# Designing a minibinder against a bacterial Hpt domain

Target, a bacterial Hpt domain-containing protein: MSPEYALPGPEMPVIDESRLMAEFGGDREILAELRDLFLDHAPPLFESIRQAIADREIDVIARDGHSLKGACATYGAPRLAMICKVVELAAKAGDWATIDQHQDQFVQEYEKVFEAIGNLSVT

Starting minibinder: MTDEEKRAEIARLIVELKAEARELKRTRPKGGGMFVYLVTMRLIEWVRAHPDDLDRSLKILRWLRRLVDREAAS

In silico complex, binder last:
Amino acid sequence: MSPEYALPGPEMPVIDESRLMAEFGGDREILAELRDLFLDHAPPLFESIRQAIADREIDVIARDGHSLKGACATYGAPRLAMICKVVELAAKAGDWATIDQHQDQFVQEYEKVFEAIGNLSVT
Amino acid sequence: MTDEEKRAEIARLIVELKAEARELKRTRPKGGGMFVYLVTMRLIEWVRAHPDDLDRSLKILRWLRRLVDREAAS
């Protein structure tokens, strides 16, 4: 039986730096460092997950889905964090139907994150 | 806090956070542990490169303290 998964609603922002802004408001250098770390860390995880879905390597999907979820939660990419959680939990349950059903959304949410960050980096 | 007290706290936090972040990397190398380690090490590098900016350094290290504690508890 497919478990119910929490998916991001239309009101949830692609990028939410509010927690980081509460800590470092006005510290553009620190925010840029954290953004750069995320931009370096997330793409190899995304590509690993995408390839693992294609190759049906379910343990890799669970492992790297968990990793990307954690990075998204730390930086402030809540929509992508939620879809990573769906993919991770589905992988741990052996639920290929859910993985296949949501893989396009996973790609779309990843692309939205990088588009949004690209718009922030016009400085 | 005096500048000397700030420097002492900065030094203490760097030692503690490096050790704890390395442990998170070792025990949770996938997921949050690796990213928290990378963030911690990079920002400690920033702190060490800015020895005269005590207030920003303390802000960074106290945030890292909370980040590392949150990751360890999860």
């Amino acid at each position: 039986m497919s478990p119910e998964y929490a998916l991001p609603g239309p009101e949830m922002p692609v990028i939410d730096e509010s927690r980081l802004m509460a800590e470092f408001g006005g510290d553009r250098e620190i925010l840029a460092e954290l953004r750069d770390l995320f931009l370096d860390h997330a793409p190899p995880l995304f590509e690993s997950i995408r390839q693992a879905i294609a190759d049906r390597e379910i343990d890799v999907i669970a492992r790297d889905g968990h990793s990307l979820k954690g990075a998204c939660a730390t930086y402030g990419a809540p929509r992508l964090a939620m879809i990573c959680k769906v993919v991770e939990l589905a992988a741990k349950a052996g639920d290929w139907a859910t993985i296949d059903q949501h893989q396009d959304q996973f790609v779309q949410e990843y692309e939205k994150v990088f588009e949004a960050i690209g718009n922030l980096s016009v400085t | 806090m005096t500048d000397e007290e700030k420097r002492a706290e900065i030094a203490r936090l760097i030692v503690e956070l490096k050790a704890e972040a390395r442990e998170l990397k070792r025990t949770r190398p996938k997921g949050g542990g690796m990213f928290v380690y990378l963030v911690t090490m990079r920002l400690i590098e920033w702190v060490r490169a800015h020895p005269d900016d005590l207030d920003r350094s303390l802000k960074i290290l106290r945030w890292l303290r909370r980040l590392v504690d949150r990751e360890a508890a999860s």

The target site is mostly helical. It combines nonpolar side chains (L20, F24, I30, L34, L37, F38, A71) with acidic ones (E23, D27, E29, E33) and polar residues such as H41, H66, S67 and T74. The 74-residue binder meets it with helices 2 and 3 and the loop preceding helix 2.

Nothing here has been made or tested: all structures and binding effects are computed. Mutations refer to binder residues, and each variant is compared with the template, the best design up to that point.

## 1. G31→V

The G31→V variant is predicted to perform on par with the template. Loop residue G31 only grazes target H66 and S67, whereas valine forms a backbone hydrogen bond to S67. That bond does not directly involve the new side chain and brings no evident advantage. Glycine stays.

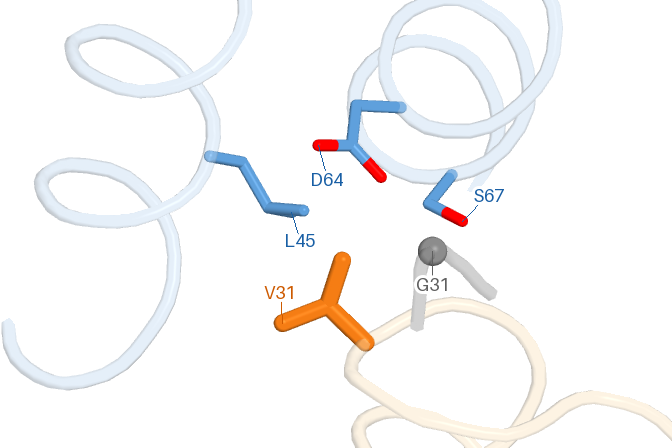
G31→V near target L45, D64 and S67, with the old binder overlaid on the new pose, the old side chain gray, the new one orange and target residues blue. These views use one predicted model apiece and draw its polar contacts as dashes; the description keeps to bonds found in a majority of the models.

## 2. R42→I

With R42→I, the binder is expected to bind less well. On helix 2, R42 lies against target E33 and L37 and forms a salt bridge with E33. Isoleucine still touches E33 but loses the bridge and L37, while binder W63 loses target L20. Arginine probably suits this spot because it offers both a long aliphatic stem and a positive tip, and it is retained.

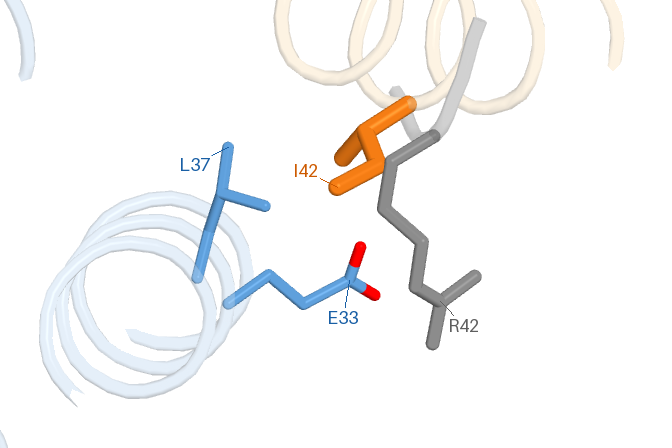
R42→I with target E33 and L37.

## 3. V39→L

The V39→L variant's predicted affinity is maintained. Both side chains reach from helix 2 to target L34 and L37, and binder R56 gains packing against target D27. The leucine pair apparently accepts either aliphatic residue, with no reward for the extra carbon. The template keeps valine.

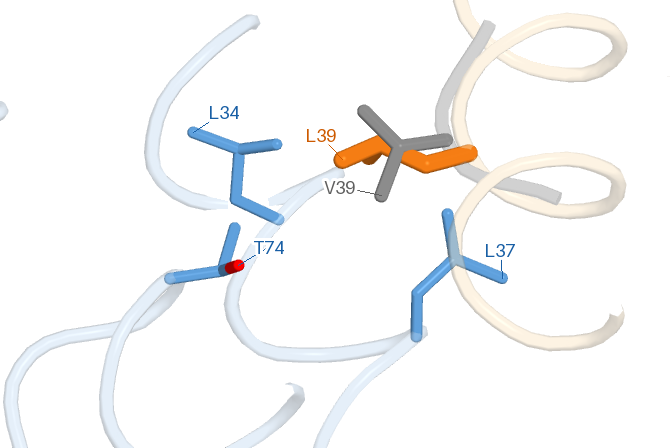
V39→L with target L34, L37 and T74.

## 4. L38→N

Against the target, L38→N performs about as well as the template in the model. L38, on helix 2, rests against target H41. Asparagine preserves that contact and adds a hydrogen bond to the histidine. The bond may merely repay the cost of stripping water from the amide. Leucine remains.

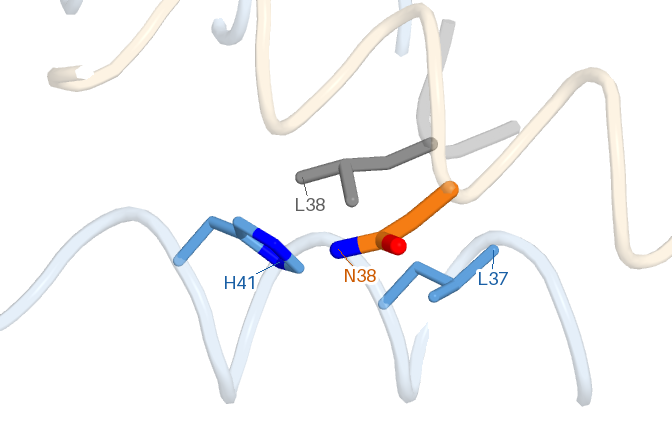
L38→N with target L37 and H41.

## 5. M34→E

The M34→E variant is predicted to bind the target better. Methionine and glutamate both lie against target H41 from helix 2, so the contacts do not explain the gain. A carboxylate could be favorable beside a histidine, but no hydrogen bond or salt bridge appears. E34 enters the template.

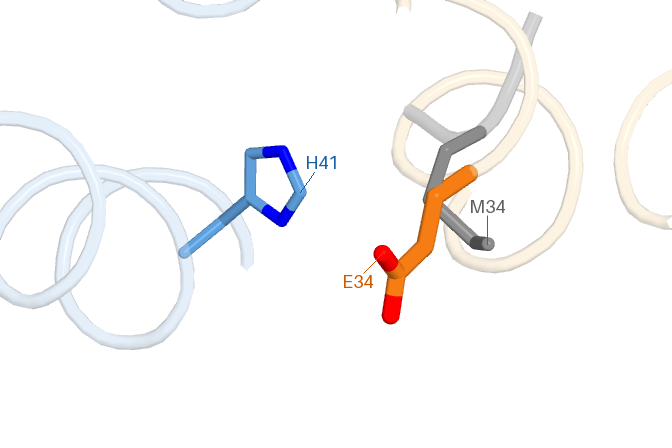
M34→E with target H41.

## 6. I60→V

Computed affinity holds steady with I60→V. In the template, I60 on helix 3 sits against target F24 and I30; valine, one carbon shorter, only brushes them. Close packing at this position therefore seems dispensable, though loosening it gains nothing. Isoleucine is kept.

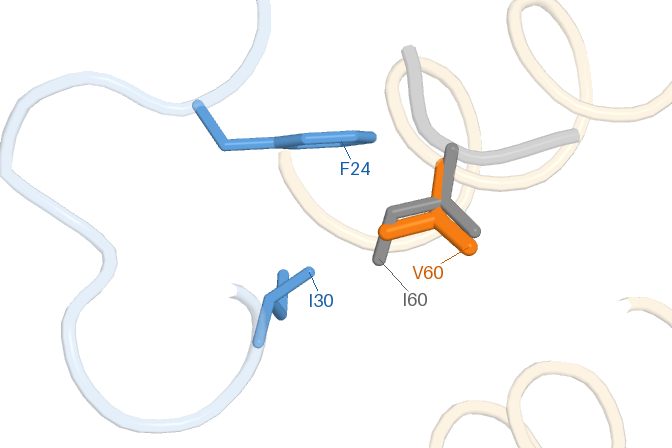
I60→V with target F24 and I30.

## 7. I60→L

The I60→L variant is predicted to perform worse than the template. Leucine holds target I30 but loses F24. Since valine also draws away from F24 without penalty, that loss is an incomplete explanation. Shape may matter more: isoleucine and valine branch at the β-carbon, while leucine carries its bulk farther out. I60 stays.

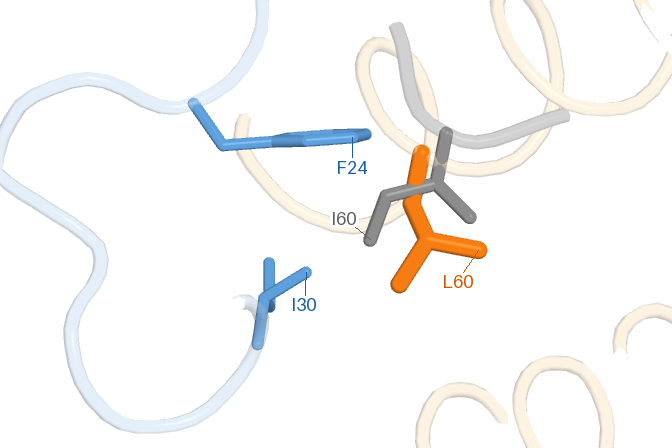
I60→L with target F24 and I30.

## 8. L43→W

With L43→W, modelled binding is far weaker. L43 on helix 2 nestles against target I30 and L34, whereas tryptophan touches I30 and E33. Binder V39 also loses target L34 and binder W46 loses target I30, although binder R56 picks up I30. The indole is probably too large for this space and disturbs its neighbors' packing. The mutation is dropped.

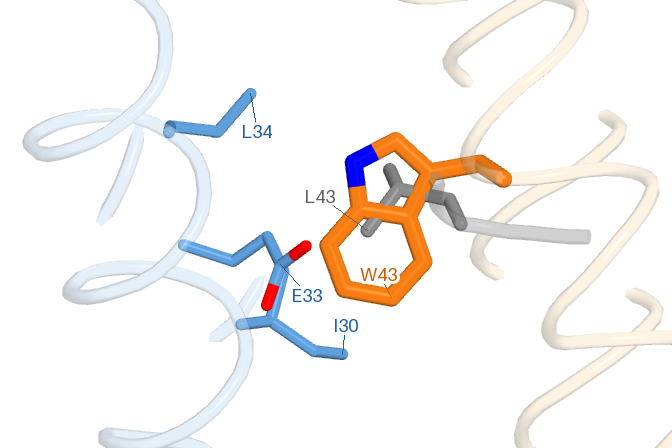
L43→W with target I30, E33 and L34.

## 9. F35→V

The F35→V variant's predicted affinity decreases. From helix 2, the F35 ring spans target L37, F38, H41, A71 and T74, but valine reaches only A71. Binder L67 also loses target T74, and relief of a like-charge pairing between binder R70 and target R19 does not compensate. A small side chain likely leaves this pocket underfilled, so F35 remains.

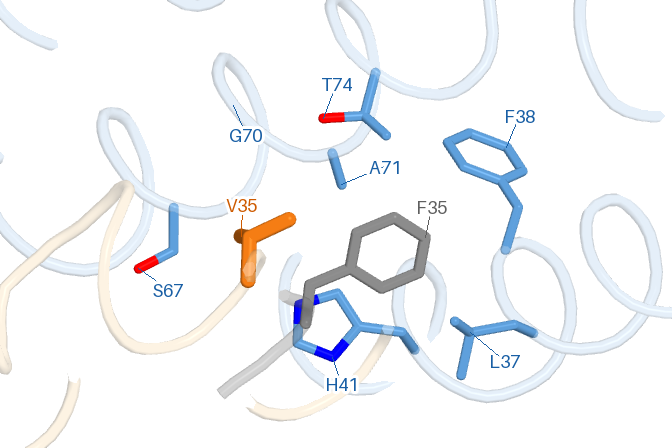
F35→V with target L37, F38, H41, S67, G70, A71 and T74.

## 10. W46→V

Against the target, W46→V outperforms the template in the prediction. W46 on helix 2 touches target E29 and I30 and donates a hydrogen bond to E29. Valine gives up E29 and lies against I30 and E33, while binder R56 gains a salt bridge to target E29. Removing the indole may free that carboxylate for a charged partner, so the benefit could be indirect. V46 joins E34 in the template.

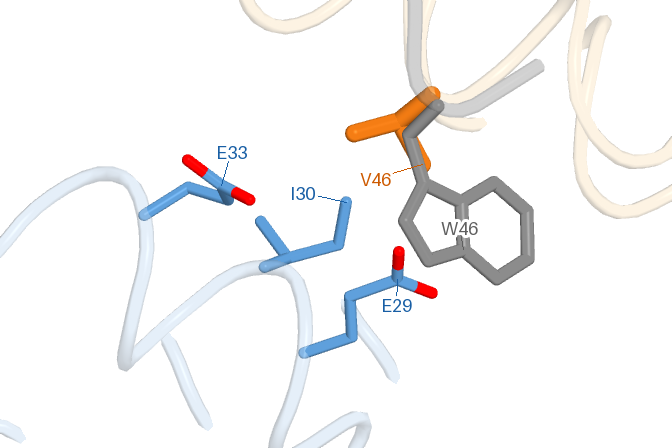
W46→V with target E29, I30 and E33.

## 11. E71→I + S74→G

The E71→I + S74→G variant is expected to bind less well. Binder E71, late in helix 3, skims target H66, and the terminal S74 hydrogen-bonds to it. Neither replacement keeps a stable target contact, and binder G32 loses its backbone hydrogen bond to target S67. Losing these polar links is a plausible cause, but the two mutations cannot be judged separately. Neither is kept.

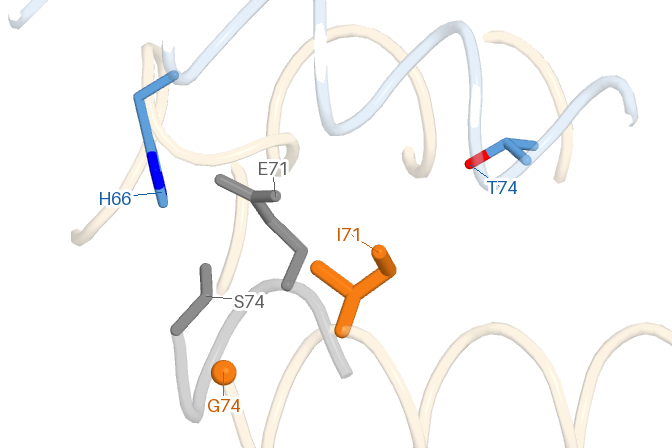
E71→I + S74→G with target H66 and T74.

## 12. F35→H

Predicted affinity falls with F35→H. Histidine retains target A71 and T74 but not L37 or H41. Binder L38 gains target H41, yet binder E34, V39 and V46 lose target H41, L34 and I30, respectively. Taken with valine, this suggests that the pocket needs a large, nonpolar side chain and that a smaller, polar ring is insufficient. Phenylalanine stays.

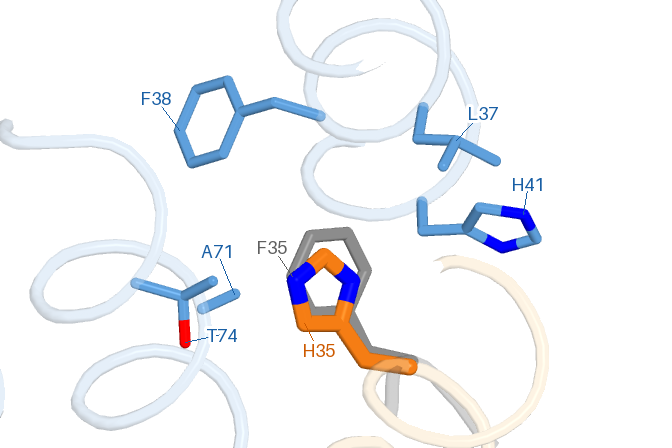
F35→H with target L37, F38, H41, A71 and T74.

## 13. L38→T + W63→L

The L38→T + W63→L variant performs far worse than the template in the model. On helix 3, W63 covers target L20, E23, F24, L34 and T74; leucine keeps only F24. T38 settles against target H41, which L38 only grazes in this template, while binder E34 loses H41 and binder V39 loses target L34. A like-charge pairing of binder K30 with target R63 also disappears. Given the tolerance of L38→N, the missing indole is the likelier cause, though it is not isolated. Both mutations are discarded.

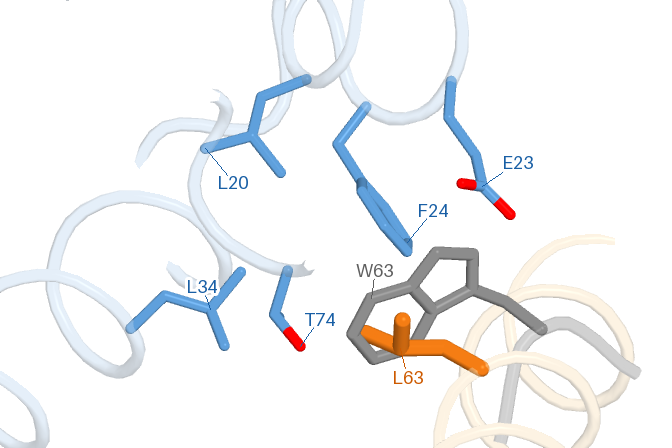
W63→L with target L20, E23, F24, L34 and T74.

## 14. K30→S + A49→E

With K30→S + A49→E, the binder is predicted to bind more strongly. Loop residue K30 presses against the similarly charged target R63 and makes a backbone hydrogen bond to target S67. Serine gives up both and lightly touches target H66 and K69. On helix 2, A49 has no lasting target contact, while E49 introduces a like charge near target E29.

Elsewhere, binder L38 regains target H41, but binder G32, I60 and W63 lose target S67, F24 and T74, respectively. Relief of the lysine–arginine repulsion may outweigh these costs, although neither mutation can be credited alone. Both enter the template.

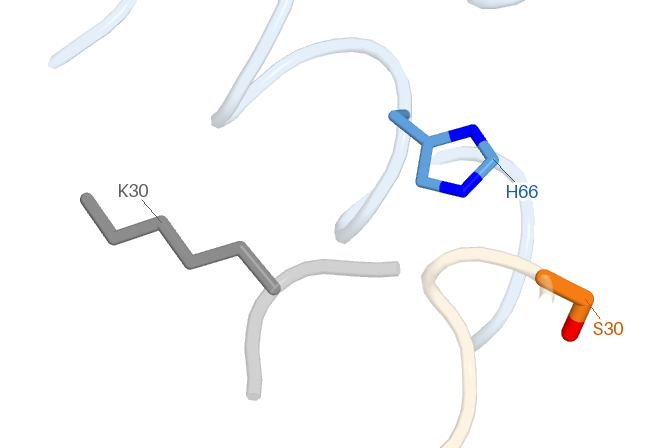
K30→S near target H66, with the old binder overlaid on the new pose.

## 15. L67→Q

The L67→Q variant's computed affinity decreases. L67 on helix 3 rests against target T74, which glutamine scarcely reaches. Binder W63 shifts from target L20 to T74, binder L38 loses target H41, and the loop trades a backbone hydrogen bond to target H66 for one to S67. Leucine probably complements the threonine's methyl group better than a flexible amide does, and it is retained.

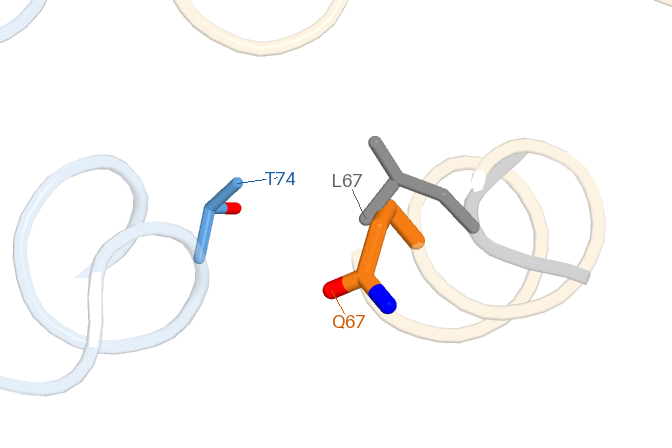
L67→Q with target T74.

## 16. R56→I

Against the target, R56→I is predicted to perform far worse than the template. R56 on helix 3 forms salt bridges with target D27 and E29. Isoleucine forfeits both and leans on target I30, which binder L43 and V46 no longer hold. Binder I60 regains target F24, and binder G31 switches its backbone bond from target H66 to S67. Nonpolar packing seems a poor substitute for a positive charge at this acidic edge. R56 stays.

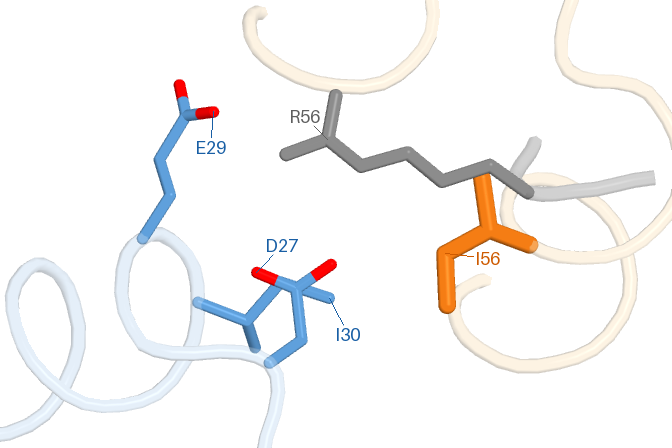
R56→I with target D27, E29 and I30.

## 17. P29→Q + R42→Y

The P29→Q + R42→Y variant is expected to bind the target less well. Loop residue P29 only brushes target H66, whereas Q29 makes a backbone hydrogen bond to it. Y42 adds target I30 to the E33 and L37 contacts of R42 but cannot form the E33 salt bridge.

Binder F35 and K59 gain target Y75 and E23, respectively, and binder V39 loses target L37. Target E29 loses both its bridge to binder R56 and its repulsive neighbor, binder E49. As with R42→I, lost charge pairing could explain the decline, though P29→Q may contribute. Neither mutation is adopted.

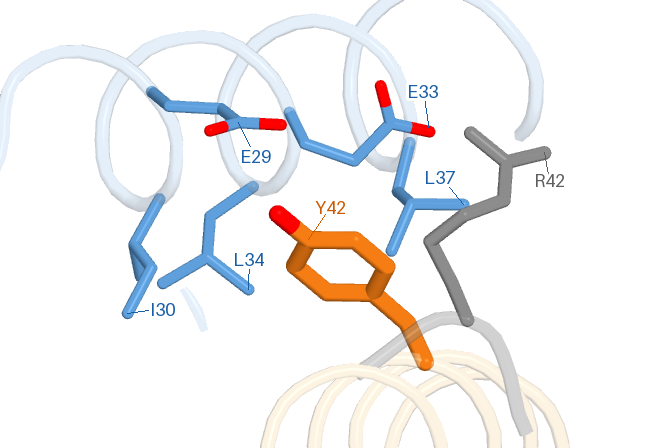
R42→Y with target E29, I30, E33, L34 and L37.

## 18. F35→I

Predicted affinity drops sharply with F35→I. Like valine, isoleucine keeps only target A71 from the pocket that phenylalanine fills. Binder E34 loses target H41, binder W63 loses target L34, and the loop rearranges its contacts. Hydrophobicity alone appears insufficient without the reach of a flat ring, although the contacts leave the size of this drop unexplained. F35 remains.

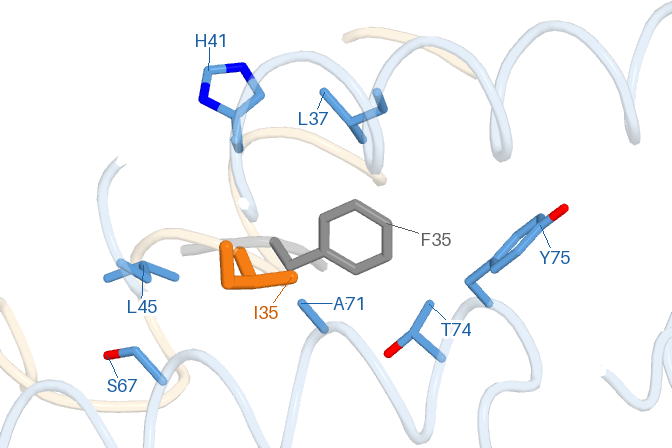
F35→I with target L37, H41, L45, S67, A71, T74 and Y75.

## 19. W63→F

The W63→F variant performs on par with the template in the prediction. Phenylalanine still covers target L20, E23 and F24, giving up only L34. Compared with the leucine in variant 13, it suggests that a broad aromatic face matters more here than the indole itself. The template keeps tryptophan.

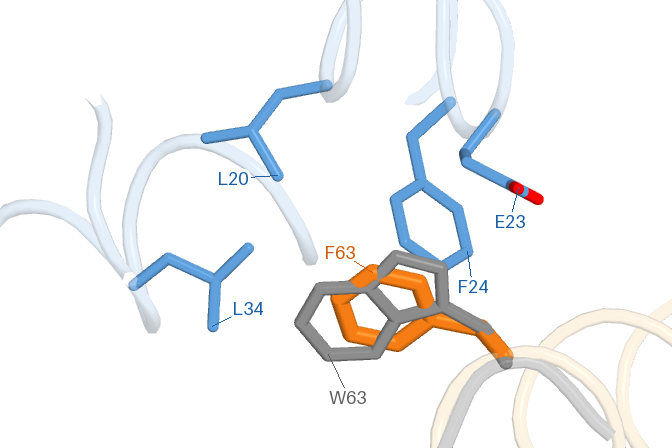
W63→F with target L20, E23, F24 and L34.

## The final design

The best design is variant 14, which carries K30→S + M34→E + W46→V + A49→E. It is predicted to bind far better than the starting minibinder, and its interface is modelled with confidence.

Final sequence: MTDEEKRAEIARLIVELKAEARELKRTRPSGGGEFVYLVTMRLIEVVREHPDDLDRSLKILRWLRRLVDREAAS

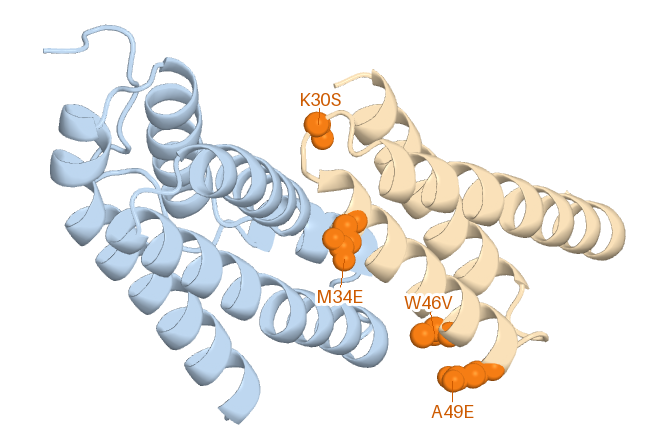
The final complex, with the target pale blue, the binder pale orange and side chains that differ from the start as orange spheres.

## What the predictions favor

The models favor a nonpolar core with two aromatic anchors. Binder F35 fills the pocket formed by target L37, F38, H41, A71 and T74, where valine, isoleucine and histidine all fall short. Binder position 63 covers target L20, E23 and F24 with either tryptophan or phenylalanine.

Around these anchors, moderate aliphatic side chains are preferred. On the binder, these are valine or leucine at 39, leucine at 43, valine at 46, isoleucine or valine at 60, and leucine at 67. Beside target H41, binder position 34 favors glutamate over methionine, and 38 accepts leucine or asparagine.

The acidic rim favors arginine, with binder R42 paired to target E33 and binder R56 to target D27 and E29. Binder R66 also bridges to target E23, although its contribution is untested. Serine at binder position 30 and glutamate at 49 are supported only as a pair.

The predictions argue against shrinking the anchors to aliphatic residues, placing tryptophan at 43 or 46, putting leucine at 60 or glutamine at 67, and trading the rim's salt bridges for extra packing. More tentatively, they disfavor a positive charge beside target R63 and removing the binder's C-terminal polar contacts with target H66.